The target is a DUF3577 domain-containing protein from Rhizobiaceae, possibly just one domain of it.

Target sequence: MTKEFTDLQGLAVGQVWQHKNGNCYEIYDFTNLEAGRQDEYPTTVSYRNIHTGAPYSRKVSRWAGSFTRREDLEKNNELTILVSALVGGETVTRSYQLKGLRAACIDQAKAKFAEELGEVDRWVFINTTGKTVHKIEKVVSNG

Starting minibinder: GIQEFHVPNVKNPYVVDQLNMMTPEEMAKGEGVMLKDIRFKDGVLNVTIDVDLESKEARRFLRRLRRFLREQ

Structure prediction before any mutation:
């Protein structure tokens, strides 16, 4: 059986958008992706302030009138992400070489860690280091 | 190539935090040092890294790591 997924209206993880309030946000997740039952389980977009990290969500249908895409703030980074966590009484550190926006790279590293090591009891330490590789010609600031 | 270190009887409970803070510019560049695994349990520390021994920066990091591990 093939499941149908909702139209995300051009939104994708890693995009940076500026709200009419002036703050800039990075998209990091979506929920309720299946097309059915939108009245009960509307598709949402999860996003976070790029400077403070504060997370928010709203219906995808409520996005377009409030945000303007800021591709100039979207960076392709080549990052080394060090992830340290407590797993089964053992402190384990792994590193990952990832490309993309910082927040997306961190999320991906945590996901890869959990896939490799299993259930994580507690995240201990996540450090990122690397270089910014601009996808466009404008210089962008990191928060 | 792969370098492995086994350090038994480590009393420093912060040893992994200190190793994590030794993140060198070499790792950030992806040019000669790759941290593969650090594990710590019951005073036993195991460290695995991949080091390009032809890289001066990577050899410098390796010397720094060896010194740190000896002091534990």

All structures and outcomes here are computed predictions, and none has been tested in the laboratory.

The starting design is the first template, and any variant that improves on the template replaces it. What does D37Y, in the binder's second strand, do?

Result. Predicted affinity decreases sharply. D37 forms a salt bridge with target R94, which neutral tyrosine cannot replace. The variant has no reliable pose, so the lost charge is only a likely cause.

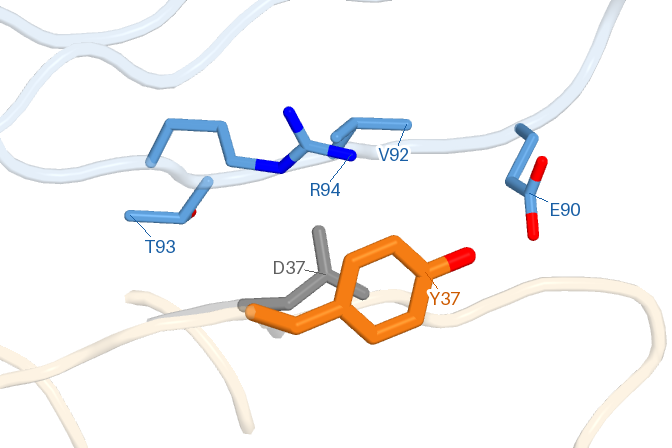
D37Y laid onto the template's pose near target E90, V92, T93 and R94, with the old side chain gray, the new orange and target residues blue. Here and below, any dashes link polar atoms that lie close in one sampled model; a bond that most other predictions lack is treated as absent in the text.

How does L35W, in the same strand, fare?

Result. It scores below the template. L35 rests against target L82 and S95 and hydrogen-bonds to S95 through its backbone. Tryptophan may be too bulky here, though its placement is uncertain.

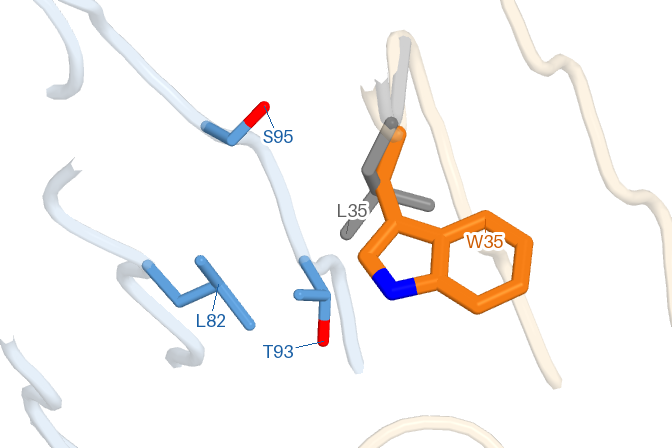
L35W with target L82, T93 and S95.

What happens with V16N and M27K together in the binder's first helix?

Result. The pair is computed to be strongly unfavorable. V16 lies against target T91, and M27 against target T80 and L82. Polar replacements plausibly spoil this packing, but no dependable pose emerges and neither change is tested alone.

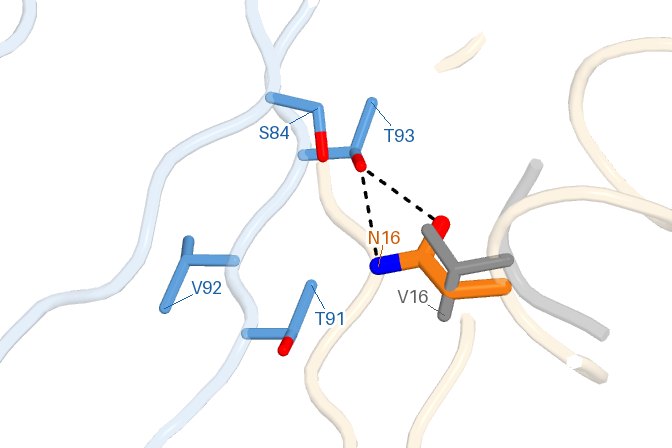
V16N with target S84, T91, V92 and T93.

What is the effect of D37E in the second strand?

Result. Predicted affinity increases, and D37E enters the template. Glutamate keeps the salt bridge with target R94. Its extra methylene may let the charges meet more comfortably.

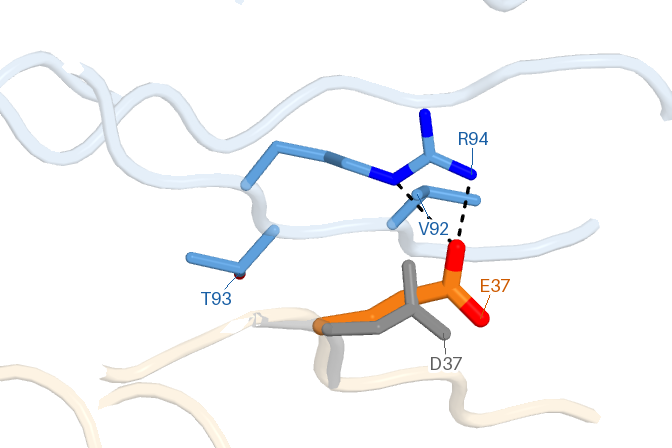
D37E with target V92, T93 and R94.

How do R39N and F40Y, further along that strand, compare?

Result. Together they score far below the template. R39 forms a salt bridge with target E90 and lies against target V92, while F40 pairs backbone to backbone with target T91. Short, neutral asparagine cannot keep the bridge, but the variant's pose is unresolved and tyrosine may share the blame.

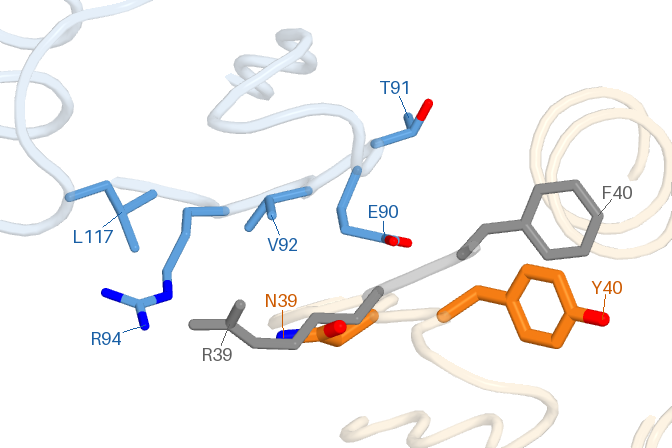
R39N and F40Y with target E90, T91, V92, R94 and L117.

What does D17E do in the first helix?

Result. Predicted affinity is essentially unchanged, so D17 stays. Aspartate has no consistent contact with the target, and glutamate only grazes target F125, suggesting a peripheral position.

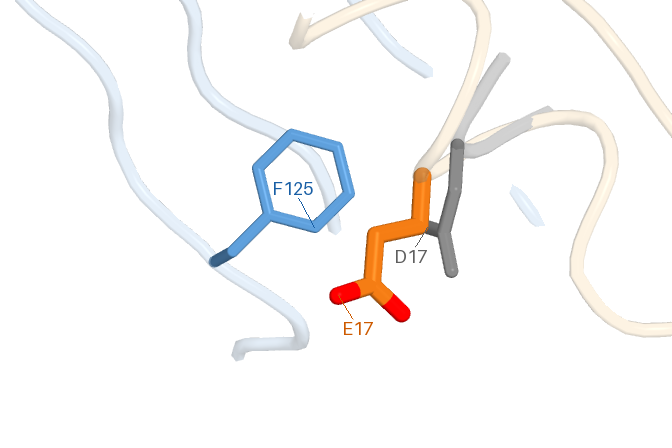
D17E with target F125.

What follows from I38E in the second strand?

Result. The change is computed to be unfavorable. Backbone pairing with target T93 survives, but side-chain packing on T93 disappears, as does the contact of binder V16 with target T91. A branched hydrophobic group apparently covers this part of the sheet better than a charged one.

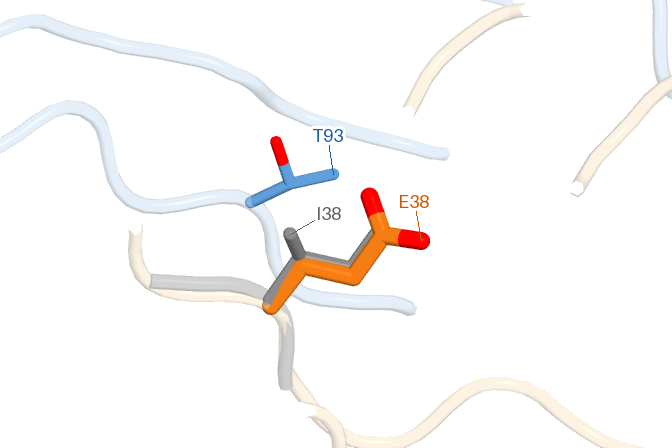
I38E with target T93.

How does the binder respond to T23L in the first helix plus K41R in the second strand?

Result. The variant scores above the template and replaces it. T23 only brushes target L82, and leucine has no lasting contact. K41 lies against target G89 and E90, and arginine retains the E90 contact. Binder L35 gains packing on target T93, while binder P24 and M27 lose target T129 and T80, respectively. These shifts do not clearly explain the gain, and neither change can be credited alone.

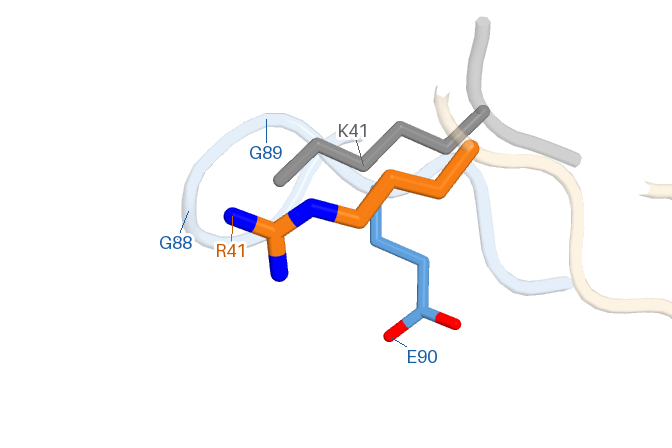
K41R with target G88, G89 and E90.

What about A28Q in the first helix with E37L in the second strand?

Result. Predicted affinity decreases steeply. A28 sits against target T128, whereas glutamine just skims target T129 and G130. Leucine still lies along target R94 but cannot form the salt bridge, and binder R39 loses its packing on target V92. The missing acid is a likely cause, consistent with D37Y, although A28Q may contribute.

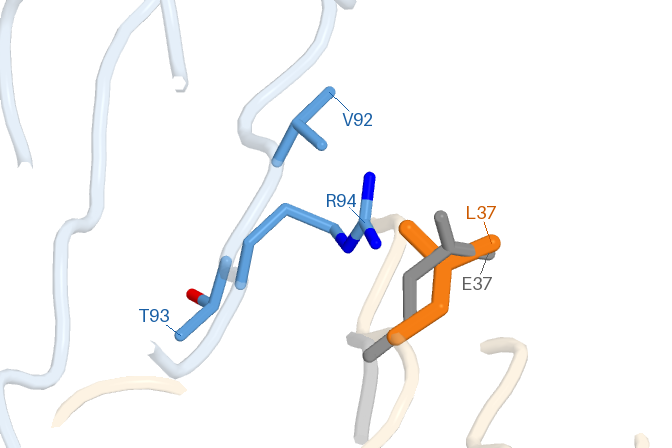
E37L with target V92, T93 and R94.

What does P24A, in the first helix, do?

Result. It is computed to be favorable and joins the template. Proline touches target L82, I126 and T128, while alanine sits against target N127. Binder N20 gains packing on target T93, and binder M21 on target F125. A small residue that also restores a backbone NH may let the helix settle better against the target.

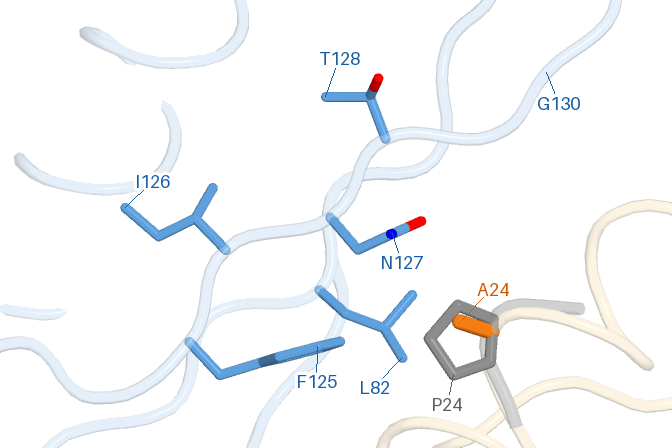
P24A with target L82, F125, I126, N127, T128 and G130.

How does R39H in the second strand fare?

Result. Predicted affinity decreases. Histidine keeps the packing on target E90 and V92, but the salt bridge to E90 becomes a hydrogen bond, and binder E37 stops packing on target R94. Arginine's charge seems worth having despite the like charge of R94 nearby.

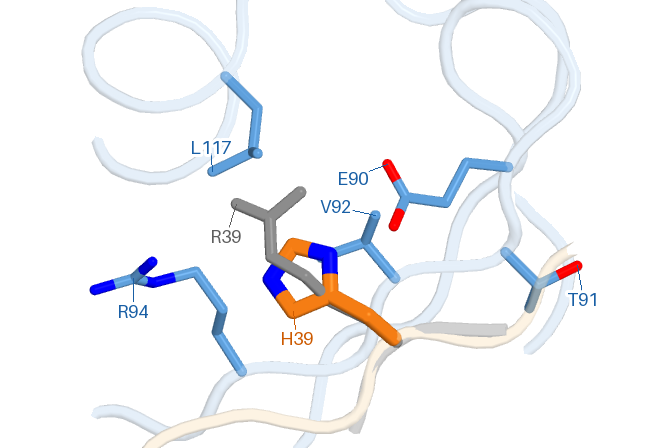
R39H with target E90, T91, V92, R94 and L117.

What happens when N20T in the first helix accompanies R41L in the second strand?

Result. The pair scores below the template. N20 hydrogen-bonds to target S84 and T93 and lies against T93 and F125; threonine keeps only the F125 contact. Leucine still touches target E90 but lacks the hydrogen bond that R41 makes in this template to the backbone of target G88. Binder V16, M21 and A24 also lose their packing. Either change could be responsible.

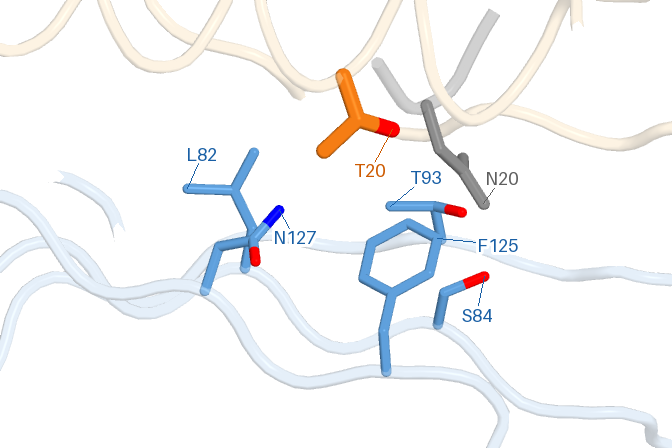
N20T with target L82, S84, T93, F125 and N127.

What is the outcome of M21I and A24Y, both in the first helix?

Result. The combination is computed to be unfavorable. Isoleucine loses methionine's contact with target F125. Tyrosine spreads from target N127 across T128 and T129 and hydrogen-bonds to the T128 backbone. Binder N20 shifts its packing from target T93 to L82, so the large ring may displace the helix, though this pair cannot separate the changes.

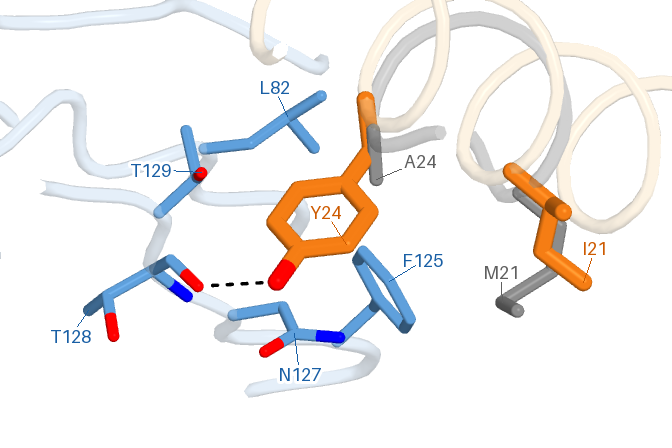
A24Y and M21I with target L82, F125, N127, T128 and T129.

What does A28S do in the same helix?

Result. It scores about level with the template, which keeps A28. Both small side chains rest on target T129, and the hydroxyl brings no evident benefit.

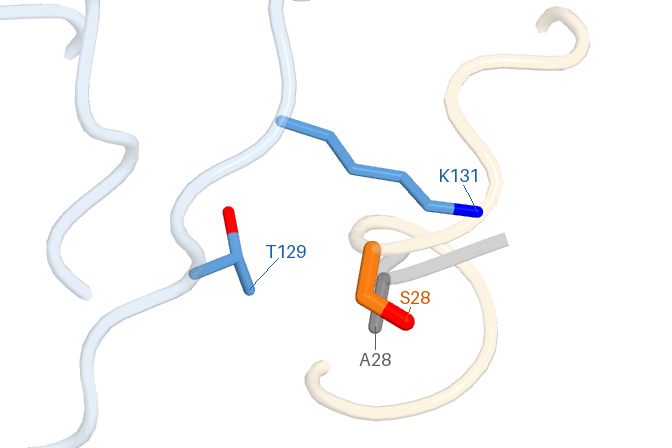
A28S with target T129 and K131.

How does N20D in the first helix compare?

Result. Predicted affinity decreases. Aspartate keeps the hydrogen bonds to target S84 and T93 but loses the packing on target F125, and binder A24 parts from target N127. A charge is probably harder to bury beside an aromatic ring than a neutral amide.

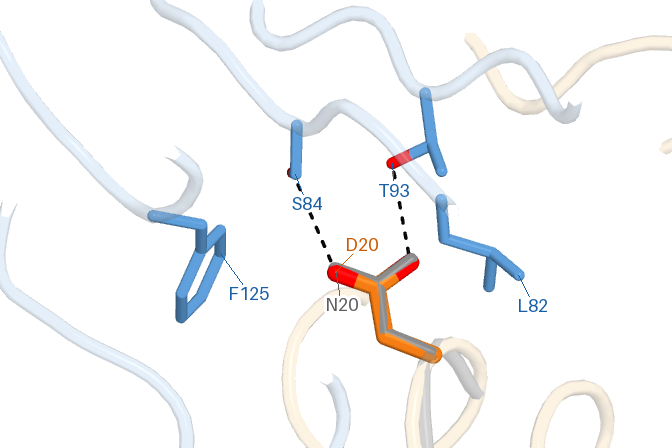
N20D, with the template laid onto the new pose, near target L82, S84, T93 and F125.

What comes of A24Q in the first helix with I38A in the second strand?

Result. This variant scores below the template. Glutamine adds hydrogen bonds to target N127 and the T128 backbone. Alanine keeps the backbone pairing with target T93 but loses isoleucine's packing there. Binder N20 also loses T93, and binder M21 loses target F125. These losses appear to outweigh the new bonds, with neither change singled out.

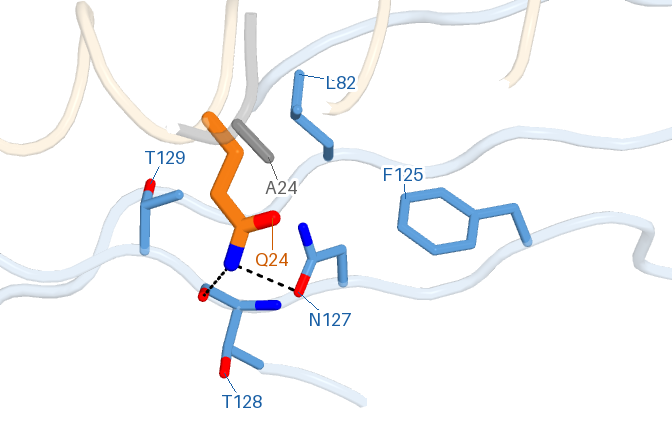
A24Q with target L82, F125, N127, T128 and T129.

And what does A24Q do alone?

Result. It is computed to be unfavorable. Glutamine hydrogen-bonds to target N127 and reaches target T129, but binder N20 loses its bond to target S84 and its packing on T93, and binder M21 again leaves target F125. As with tyrosine, a larger side chain seems to gain local contacts at its neighbors' expense.

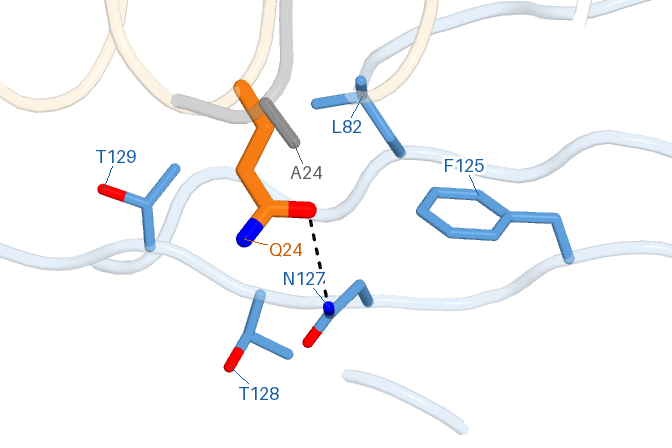
A24Q with target L82, F125, N127, T128 and T129.

What is the effect of R39Y in the second strand?

Result. Predicted affinity decreases greatly. Like histidine, tyrosine lies against target E90 and V92 and offers E90 a hydrogen bond in place of a salt bridge. Binder R41 takes up a bridge to E90, apparently without compensating. The contacts do not explain why tyrosine costs more than histidine.

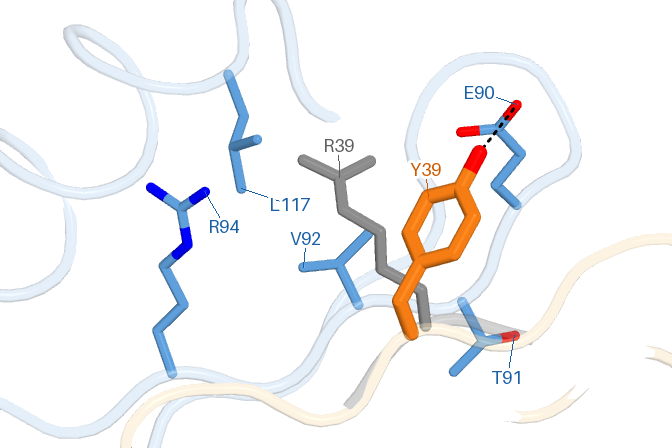
R39Y with target E90, T91, V92, R94 and L117.

How does M21I, in the first helix, fare by itself?

Result. The change is computed to be roughly neutral and is not kept. The contact with target F125 disappears and so seems dispensable, which points to A24Y as the likelier burden in the earlier pair.

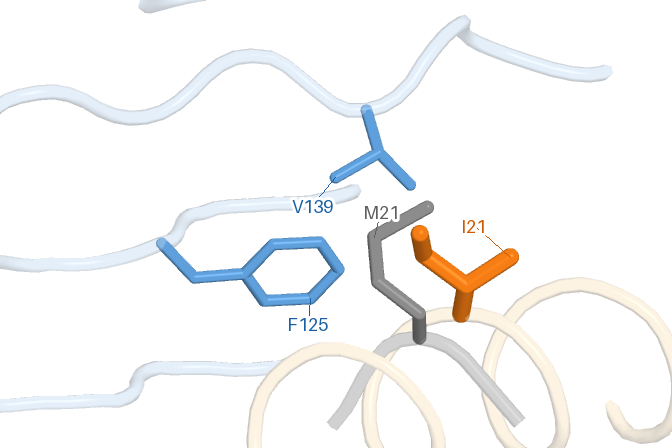
M21I with target F125 and V139.

The best design overall carries T23L, P24A, D37E and K41R. It scores far above the start and has a confidently predicted interface.

Final sequence: GIQEFHVPNVKNPYVVDQLNMMLAEEMAKGEGVMLKEIRFRDGVLNVTIDVDLESKEARRFLRRLRRFLREQ

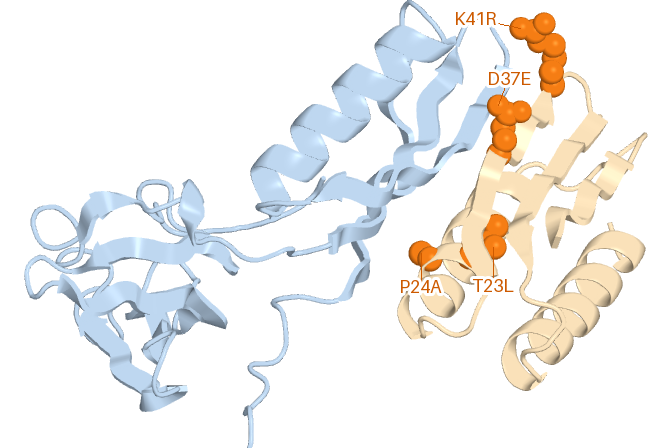
The final complex, with the target pale blue, the binder pale orange and side chains that differ from the start as orange spheres.

The predictions favor a binder strand that pairs with the target's strand, through the backbones of binder L35, I38 and F40 to target S95, T93 and T91. Along it they favor complementary charges: an acid at binder position 37, preferably glutamate, for target R94, and arginine at 39 for target E90. Neutral replacements score lower at both. Hydrophobic side chains of moderate size suit 35 and 38, against target L82 and T93, while tryptophan at 35 and glutamate at 38 are best avoided. Arginine at 41 reaches the target G88 backbone, though its benefit is never isolated.

In the binder's helix, the predictions favor neutral asparagine at 20 for target S84, T93 and F125, and alanine at 24 against target N127. V16 and M27 seem worth keeping nonpolar, and 28 accepts alanine or serine, while 17 and 21 tolerate the conservative changes tried. Avoid an acid at 20 and proline or a large side chain at 24, even one that adds hydrogen bonds.